# Reading a nanobody interface on PurS, one swap at a time

The target is PurS, a subunit of phosphoribosylformylglycinamidine synthase, here from the archaeal family Pyrodictiaceae. PurS is a small protein that works with its partner subunits in purine biosynthesis.

Target sequence: MPRHRVLVIVTYKPSARDPEGETLAAELRRLGYTWVQGIRAGKAFIVEVEAETREEAEKLVKEMAHETRLFNPAVHTLLVIPLA

The binder is a nanobody, a single antibody domain that reaches its target mainly through three loops, CDR1, CDR2 and CDR3. Residues are numbered sequentially along each chain.

Starting design: QVQLVESGGGVVQPGRSLRLSCAASGSLLSFVVIGWYRQAPGKQRELVASIVVAIDETNYADSVKGRFTISRDNSKNTMYLQMNSLKPEDTAVYYCYAIKVFMDENEQLSFIIYWGQGTQVTVSS

Here is the predicted structure of the unmutated complex.
């Protein structure tokens, strides 16, 4: 089967608390970077998938992310972008 | 408003090379992904190559791996597709594309794809 690569981006929603972003912003301000008004933290994954088509690969990755709790839709938002 | 302009297409014999260029009206660093699609007559658009901009990760379709090379020059806001060992099955209109990611009003990550106008590549004997 063909191999496809897909970029997955996960971040906290603006309304959700982002402890990682809050901690980093506070530390940067303490170091003198006082113009930092805020930081939103996130993760990116490059996933290699065996599938017949690119469209199928995207669907499989979206489904996997939901089923395995790769992200929590109550507090995170997810984006999937095909790479090849 | 982002504009992408392709150039470098043409008619060539099998086994020859072409280099496509895509000039962006703004910084390439503002995009998450940049790359090339192609569309042959009667077929759907096919993803050919891409770059994940932040980490400079290049990706290729199996049909072109080893023959095509994607690259960029950030100082010129231009990306390139070097196409070597061209085959008749590479005949297509080639489109550059670029993706920006944003947070929409519903707190969802979303994206917009900017497309070039396309440049014709014809490989025939």
């Amino acid at each position: 089967m063909p191999r496809h690569r897909v970029l997955v981006i996960v971040t906290y929603k603006p309304s959700a608390r982002d402890p990682e972003g809050e901690t980093l912003a506070a530390e940067l301000r303490r170091l003198g970077y006082t113009w930092v008004q805020g930081i939103r933290a996130g993760k990116a994954f490059i996933v290699e998938v065996e599938a017949e088509t690119r469209e199928e690969a995207e669907k499989l990755v979206k489904e996997m992310a939901h089923e395995t709790r790769l992200f929590n839709p109550a507090v995170h938002t997810l984006l999937v972008i095909p790479l090849a | 408003q982002v504009q992408l302009v392709e150039s470098g297409g043409g008619v060539v014999q099998p086994g020859r090379s072409l280099r496509l260029s895509c000039a962006a009206s703004g910084s390439l660093l503002s995009f998450v992904v940049i790359g090339w699609y192609r569309q042959a007559p009667g077929k759907q658009r096919e993803l050919v190559a891409s770059i994940v901009v932040a980490i400079d990760e290049t990706n290729y379709a199996d049909s072109v791996k080893g023959r095509f090379t994607i690259s960029r020059d950030n100082s010129k806001n231009t990306m390139y597709l070097q196409m070597n060992s061209l085959k008749p099955e590479d005949t297509a209109v080639y489109y550059c594309y670029a993706i920006k990611v944003f947070m929409d009003e519903n707190e969802q990550l979303s994206f917009i794809i900017y497309w070039g106008q396309g440049t014709q590549v014809t490989v025939s004997s």

The site on the target is mostly strand, with a greasy middle and polar edges. Leu7, Ile9, Leu79 and Ile81 supply much of the nonpolar surface, and Leu83 and Ala84 extend it at the chain's end. Arg5 and Arg54 bring positive charge, while Lys13, Pro14 and Ser15 form a loop at another edge. In the starting design, CDR3 covers Thr77 to Leu79 and that loop, while CDR2 sits near Arg5 and Leu83.

Every effect on binding described here is a computational prediction, not a measurement, and the structures are computed too. Each round changes the best design so far, called the reference, and compares the result with it.

## Round 1: Glu107→Gln/Leu109→Phe/Ser110→Met

This triple swap in CDR3 is inferior by the score, so the reference stays as it is. In the reference, Glu107 lies along the target's Lys13, Pro14 and Ser15 and hydrogen-bonds to Ser15, both side chain and backbone. Leu109 is buried among Ile9, Thr77, Leu78 and Leu79, and Ser110 only grazes Leu79. The model places the variant too uncertainly to read its new contacts. Gln107 gives up a negative charge near Lys13, which may contribute, but the three swaps cannot be separated.

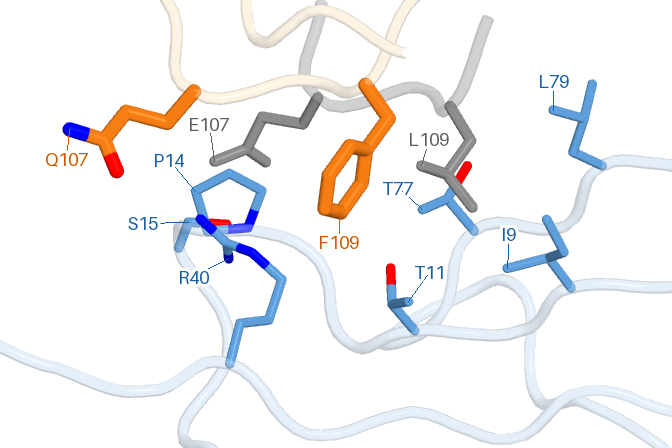
Leu109→Phe and Glu107→Gln laid onto the earlier design's pose, with the old side chains gray, the new ones orange and target residues including Pro14, Ser15, Thr77 and Leu79 blue. Here and below, any dashes link polar atoms that lie close in one sampled model; the description keeps to bonds found in a majority of the models.

## Round 2: Met103→Tyr

With this single CDR3 swap, predicted binding is improved, and Tyr103 joins the reference. Met103 rests against the target's Pro14 and Thr77. Tyr103 keeps both contacts and adds hydrogen bonds to Thr11 and to the backbone of Tyr12. A likely reason is that tyrosine pairs a broad ring with a polar hydroxyl, so it can cover the surface and still satisfy polar groups there.

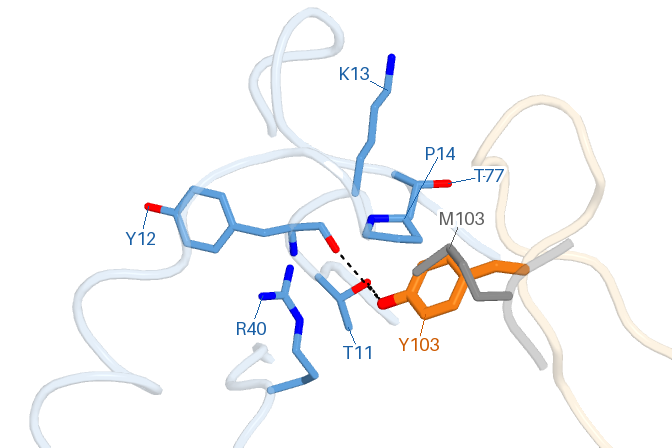
Met103→Tyr beside the target's Thr11, Tyr12, Pro14 and Thr77.

## Round 3: Tyr103→Ser

Shortening the same residue to serine brings a large predicted loss, and Tyr103 stays. In the reference it holds Thr11 and the backbone of Tyr12 by hydrogen bonds while covering Pro14 and Thr77. Serine keeps a hydroxyl but has no ring, so it probably cannot cover the same surface. The variant's own pose is too uncertain to show what replaces those contacts.

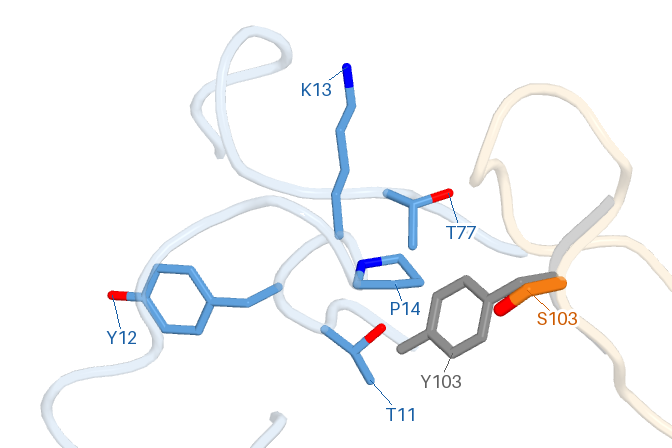
Tyr103→Ser beside the target's Thr11, Tyr12, Pro14 and Thr77.

## Round 4: Tyr97→Asn

This swap, near the start of CDR3, is predicted to destabilize the complex strongly, and it is dropped. The result is striking because Tyr97 does little at the interface: it merely brushes the target's Pro82. No reliable pose is available for Asn97, and the loss of so slight a contact does not explain a drop of this size.

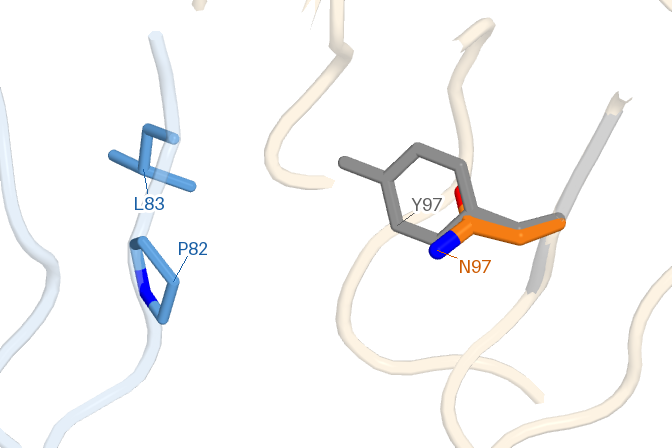
Tyr97→Asn laid onto the earlier design's pose, near the target's Pro82 and Leu83.

## Round 5: Val33→Leu/Val101→Met/Leu109→Ile

Predicted binding is greatly reduced when these three nonpolar residues are exchanged for other nonpolar ones, and the reference is kept. Val33, in CDR1, sits against the target's Leu83; Val101, in CDR3, covers Leu79; Leu109 fills the space around Ile9, Thr77, Leu78 and Leu79, and its backbone hydrogen-bonds to Thr77. Since greasiness is retained throughout, altered size or shape is a plausible cause. The variant has no dependable pose, and the round cannot say which swap matters most.

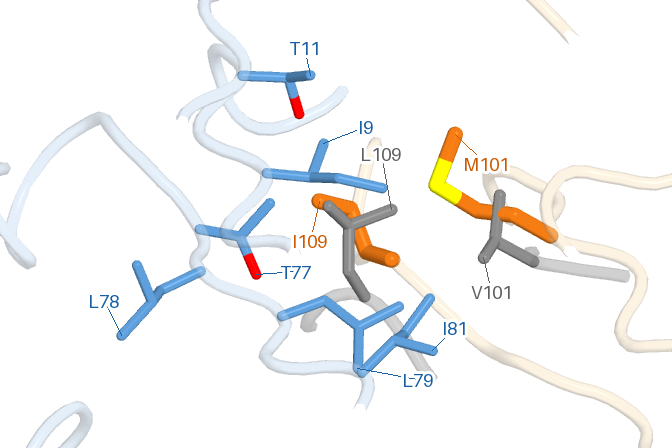
Leu109→Ile and Val101→Met laid onto the earlier design's pose, among target residues including Ile9, Thr77, Leu78 and Leu79.

## Round 6: Val32→Ile/Val33→Thr/Glu107→Arg

Two CDR1 swaps and one in CDR3 together give a large predicted loss, so none is adopted. Val32 makes only passing contact with the target's Ile81, whereas Val33 covers Leu83. Glu107 lies against Pro14 and Ser15 and hydrogen-bonds to Ser15. Arg107 reverses the charge close to the target's Lys13, a likely source of repulsion. Thr33 is also more polar than valine, however, and without a trustworthy pose the blame cannot be divided.

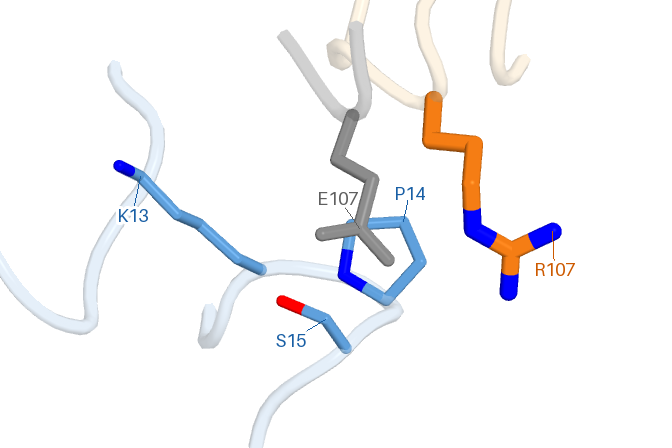
Glu107→Arg beside the target's Lys13, Pro14 and Ser15.

## Round 7: Leu109→Tyr

This CDR3 swap, tested alone, is far inferior by the score, and Leu109 remains. Leucine is surrounded by the target's Ile9, Thr77, Leu78 and Leu79, while its backbone hydrogen-bonds to Thr77. Tyrosine is larger and carries a hydroxyl, so it may suit these mostly nonpolar neighbors poorly. Its contacts cannot be read with confidence. The same residue type that helps at 103 is therefore no general remedy within CDR3.

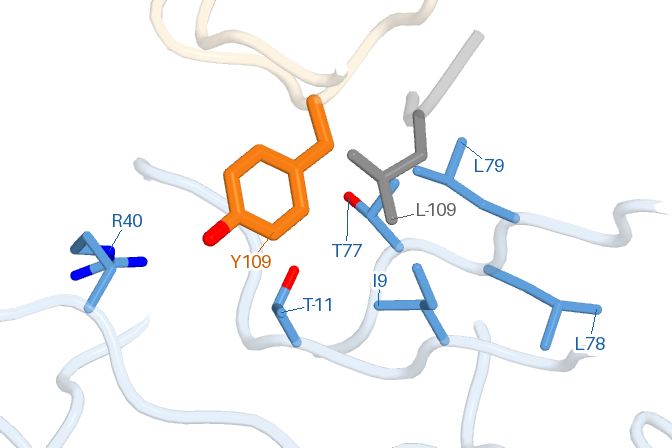
Leu109→Tyr among target residues including Ile9, Thr77, Leu78 and Leu79.

## Round 8: Tyr103→Leu/Asn106→Asp/Glu107→Gly

These three CDR3 swaps are predicted to destabilize the complex by a wide margin, and the reference does not change. Tyr103 provides hydrogen bonds to the target's Thr11 and to the backbone of Tyr12, and Glu107 provides them to Ser15. Asn106 has no lasting contact with the target. Leucine and glycine have no polar side-chain group with which to replace those bonds, which probably hurts. The combination hides each swap's share, and the variant's pose is unclear.

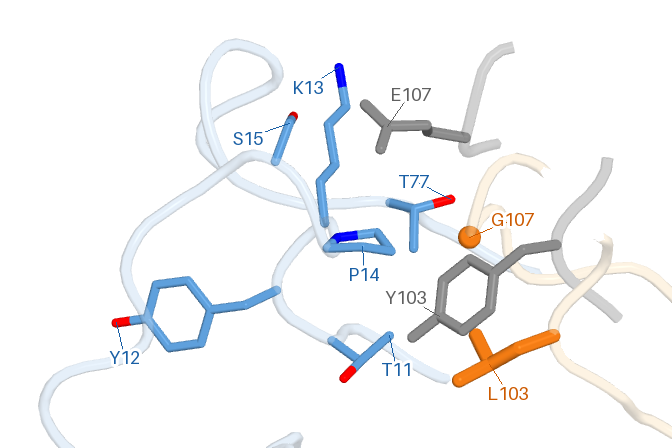
Tyr103→Leu and Glu107→Gly beside target residues including Thr11, Tyr12, Pro14 and Ser15.

## Round 9: Phe111→Glu

Here, late in CDR3, predicted binding is improved, and Glu111 enters the reference. Phe111 rests on the target's Leu79. Glu111 only skims Leu79, Val80 and Ile81, so the swap trades a nonpolar contact for almost nothing visible. The contacts do not explain the gain. What the round does suggest is that an aromatic residue is not needed at this position.

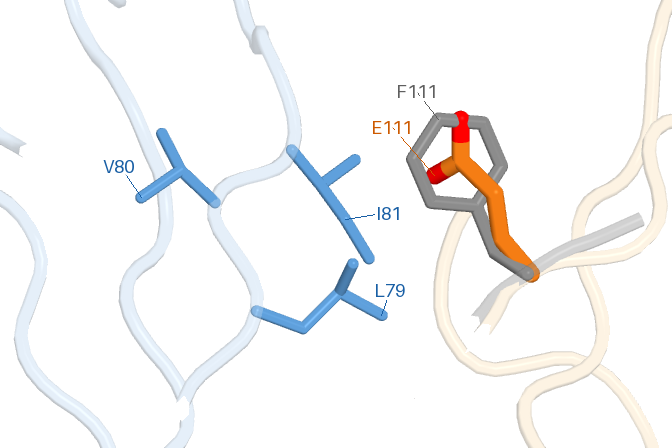
Phe111→Glu beside the target's Leu79, Val80 and Ile81.

## Round 10: Asn59→Glu

Predicted binding is essentially unchanged by this CDR2 swap, so the reference keeps Asn59. Asparagine hydrogen-bonds to the target's Arg5 and touches Leu83. Glu59 forms a salt bridge with Arg5 and lies against Arg5, Leu83 and Ala84. Nearby, the binder's Ser50 moves its hydrogen bond from the backbone of Leu83 to that of Ala84 and no longer rests on Leu83. One possible reason for the flat result is that Glu57 already pairs with Arg5, leaving a second negative charge little to add.

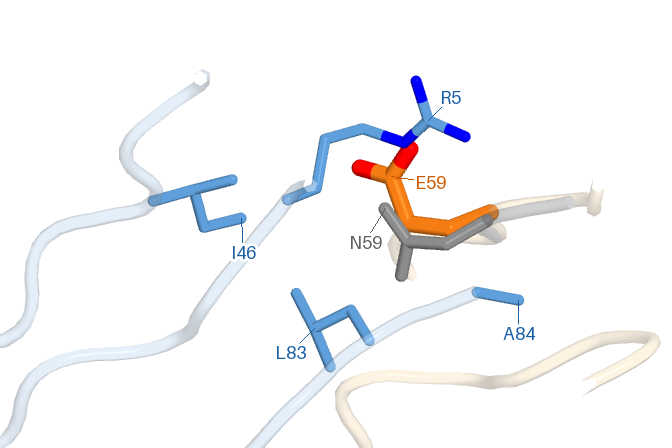
Asn59→Glu beside the target's Arg5, Ile46, Leu83 and Ala84.

## Round 11: Tyr103→Trp/Leu109→Ile/Ser110→Leu

This CDR3 triple produces a large predicted loss and is set aside. Trp103 covers the target's Thr11, Lys13, Pro14 and Thr77, but the hydrogen bond Tyr103 makes to Thr11 is gone. Ile109 keeps its backbone bond to Thr77 and its contacts with Thr77, Leu78 and Leu79, yet loses Ile9. Leu110, like Ser110, just grazes Leu79, while the unchanged Glu111 now leans on Leu79. The lost hydrogen bond may matter, but the swaps are not separated.

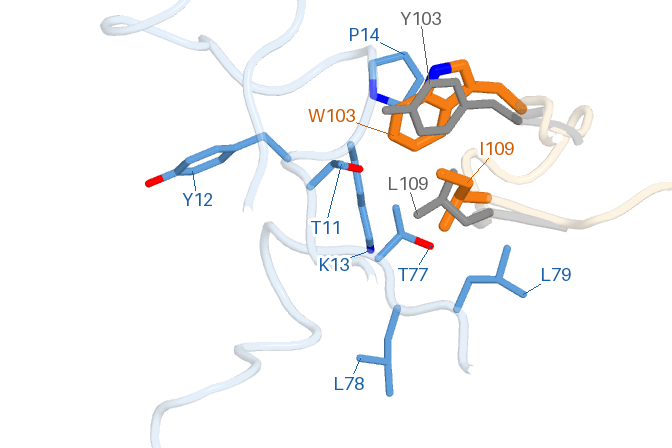
Leu109→Ile and Tyr103→Trp beside target residues including Thr11, Pro14, Thr77 and Leu79.

## Round 12: Tyr97→Arg

Position 97 in CDR3 is tried again, and arginine is inferior by the score; Tyr97 stays. Both residues make the same fleeting contact with the target's Pro82, so the direct contacts offer no explanation. As with asparagine earlier, the model favors tyrosine here for a reason the interface does not reveal.

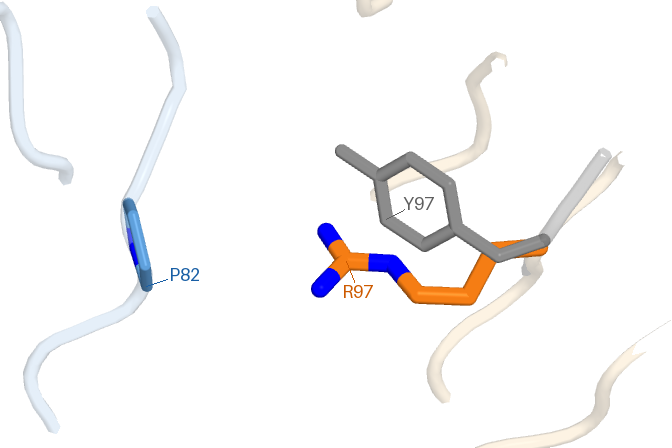
Tyr97→Arg beside the target's Pro82.

## Round 13: Ser50→Tyr/Val101→Leu/Tyr103→Asn

One CDR2 swap and two in CDR3 together leave predicted binding much reduced, and the reference stands. Ser50 hydrogen-bonds to the backbone of the target's Leu83 and rests on that residue. Val101 covers Leu79, and Tyr103 bonds to Thr11 while lying over Pro14 and Thr77. Tyr50 is far bulkier than serine, and crowding is one plausible problem. Asn103 also removes a ring, though, and the uncertain pose cannot settle the matter.

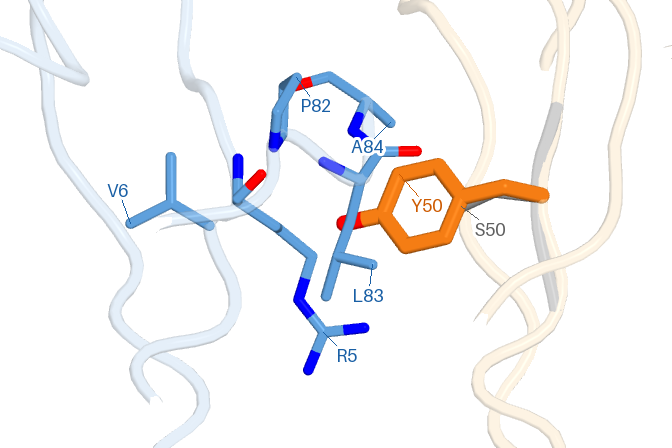
Ser50→Tyr laid onto the earlier design's pose, near target residues including Arg5, Pro82, Leu83 and Ala84.

## Round 14: Ile55→Gln/Asn59→Phe/Glu107→Asp

Two CDR2 swaps and one in CDR3 are together predicted to stabilize the complex, and all three are carried forward. Ile55 only skims the target's Ile46, and Gln55 has no steady contact. Phe59 spreads over Arg5, Ile46, Leu83 and Ala84, where Asn59 touched only Leu83 and bonded to Arg5. Asp107 retains the negative charge, the hydrogen bonds to Ser15, and contact with Lys13 and Pro14.

Elsewhere on the binder, Glu57 loses its salt bridge with Arg5 and its contact with Ile46, the backbone of Tyr60 gains a hydrogen bond to Arg5, and Tyr103 reaches Arg40. Ser50 bonds to the backbone of Ala84 instead of Leu83. The added nonpolar surface of Phe59 is a reasonable candidate for the gain, but this round alone does not isolate it.

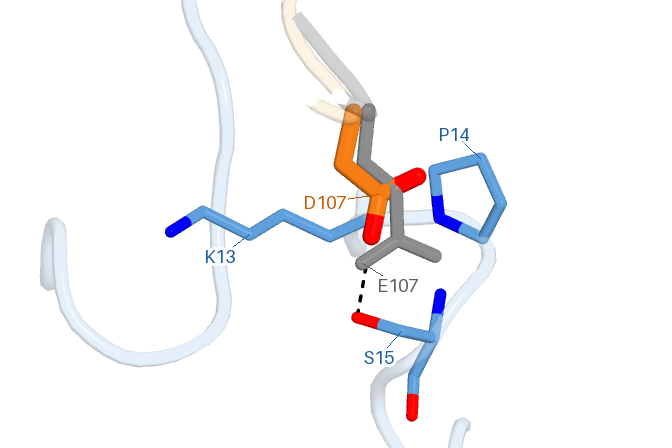
Glu107→Asp beside the target's Lys13, Pro14 and Ser15.

## Round 15: Tyr103→Met

Restoring the starting residue at this CDR3 position gives a predicted loss, so Tyr103 is retained. Tyrosine now hydrogen-bonds to the target's Thr11 and Arg40 and lies against Pro14, Arg40 and Thr77. Met103 holds only Pro14 and Thr77. Methionine cannot replace the hydroxyl's polar contacts, which probably accounts for at least part of the difference.

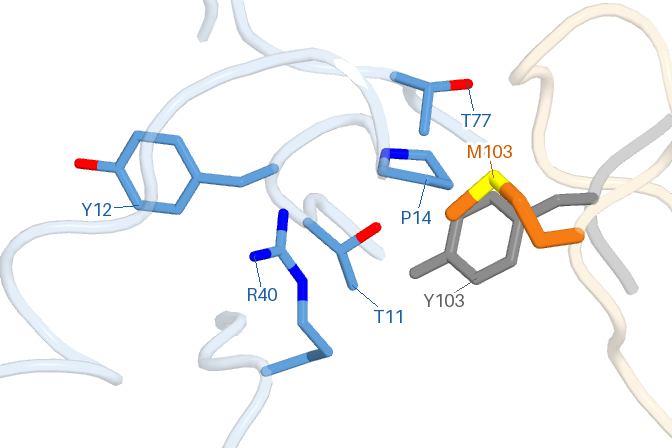
Tyr103→Met beside target residues including Thr11, Pro14, Arg40 and Thr77.

## Round 16: Phe59→Asn

This CDR2 swap, made alone, is inferior by the score, and Phe59 stays in the reference. Asn59 regains a hydrogen bond to the target's Arg5 and still touches Leu83 and Ala84, but gives up Ile46. Glu57 recovers its salt bridge with Arg5 and its contact with Ile46, and Val52 reaches Leu7, while the Tyr60 backbone bond to Arg5 disappears. Even with the salt bridge restored, the prediction prefers phenylalanine, perhaps for its larger nonpolar surface. Because nothing else is swapped, this round supports Phe59 specifically.

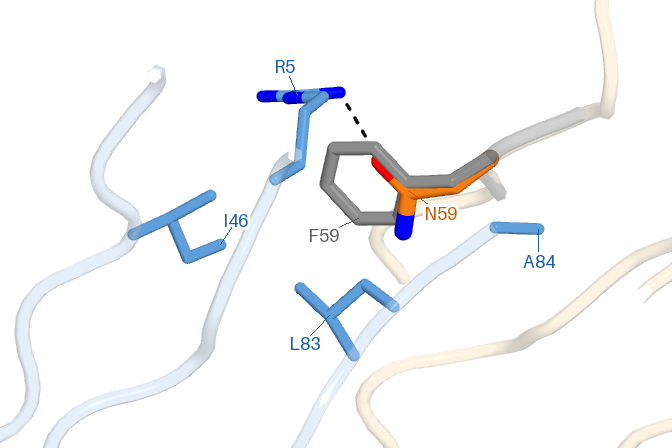
Phe59→Asn beside the target's Arg5, Ile46, Leu83 and Ala84.

## Round 17: Ile99→Leu/Tyr103→Phe/Leu109→Pro

With these three CDR3 swaps the predicted loss is large, and the reference is unchanged. Ile99 covers the target's Ile81, Tyr103 bonds to Thr11 and Arg40, and Leu109 sits among Ile9, Thr77, Leu78 and Leu79. Proline has no backbone N–H and restricts the chain, so it may disturb the loop around 109. Phe103 also lacks the tyrosine hydroxyl. No dependable pose exists to weigh these effects.

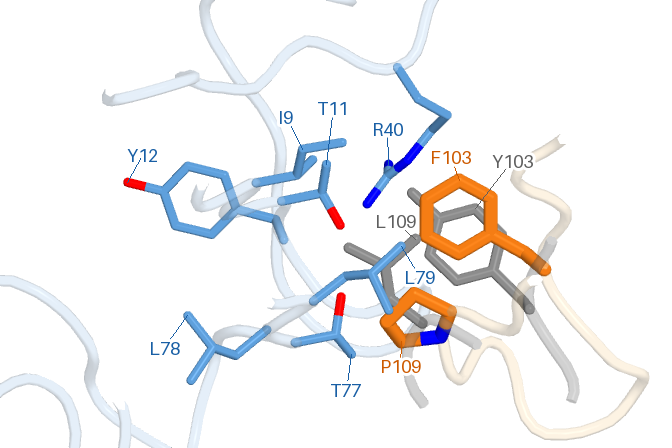
Leu109→Pro and Tyr103→Phe beside target residues including Ile9, Thr11, Arg40 and Thr77.

## Round 18: Glu57→Thr/Ile99→Lys/Tyr103→Phe

One CDR2 swap and two in CDR3 are together far inferior by the score, and none is kept. Glu57 only grazes the target's Ile46 in this reference, and Thr57 has no steady contact. Lys99 still lies against Ile81, as Ile99 does. Phe103 covers Thr11, Pro14 and Thr77 but loses the hydrogen bonds to Thr11 and Arg40 and the contact with Arg40. Leu109 gains contact with Thr11. The missing hydroxyl is a likely contributor, though a charged lysine beside Ile81 may be another.

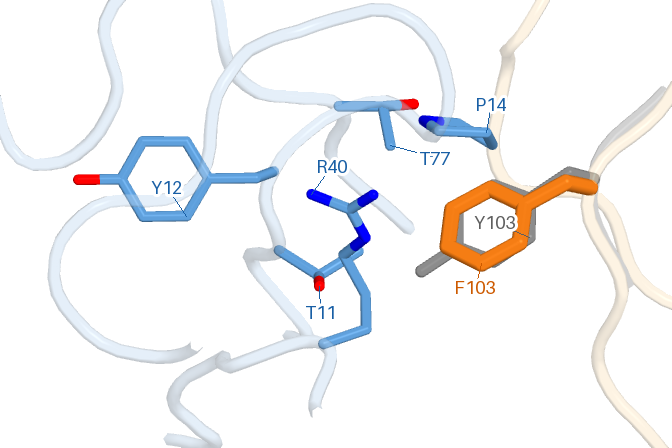
Tyr103→Phe beside target residues including Thr11, Pro14, Arg40 and Thr77.

## The final design

The best design is the reference that emerges from round 14. It differs from the start by Ile55→Gln/Asn59→Phe/Met103→Tyr/Glu107→Asp/Phe111→Glu, and its predicted gain over the start is large.

Final design: QVQLVESGGGVVQPGRSLRLSCAASGSLLSFVVIGWYRQAPGKQRELVASIVVAQDETFYADSVKGRFTISRDNSKNTMYLQMNSLKPEDTAVYYCYAIKVFYDENDQLSEIIYWGQGTQVTVSS

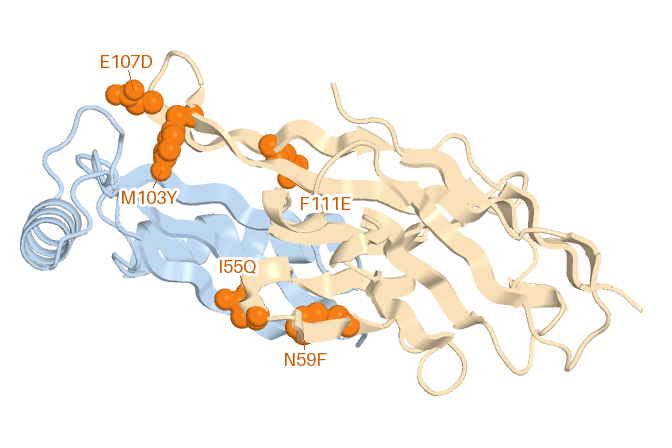
The whole final complex, with the target pale blue, the binder pale orange and the side chains that differ from the start as orange spheres.

## What this target wants from a binder

The predictions favor a nonpolar core with polar contacts around it. At the center, Leu109 fits among Ile9, Thr77, Leu78 and Leu79. Tyrosine there is clearly disfavored on its own; phenylalanine, isoleucine and proline appear only in losing combinations. Val33, Ile99 and Val101 cover Leu83, Ile81 and Leu79, and every round that alters them loses, but always alongside other swaps. Keeping them is prudent rather than proven.

Position 103 calls for a side chain that is both aromatic and polar. Tyrosine is predicted to beat methionine in two backgrounds and serine in one, reaching Thr11 and, in the final design, Arg40. Phenylalanine, tryptophan, leucine and asparagine are tried only in combinations, all of which lose.

At position 59, a broad nonpolar side chain is favored in the final background, even at the expense of a salt bridge from Glu57 to Arg5. At 107, facing Lys13 and Ser15, a short acidic residue is the sensible choice: glutamate and aspartate both keep the bonds to Ser15, while neutral or positive replacements occur only in losing groups. Whether aspartate is better than glutamate remains unresolved, as does the value of Gln55.

Two positions call for caution because their contacts say so little. Tyr97 is best left alone, and Glu111 is favored over phenylalanine, though the interface explains neither. The predictions also lean against bulk beside Leu83 at position 50 and positive charge near Lys13 at position 107, but both warnings rest on combined swaps and remain tentative.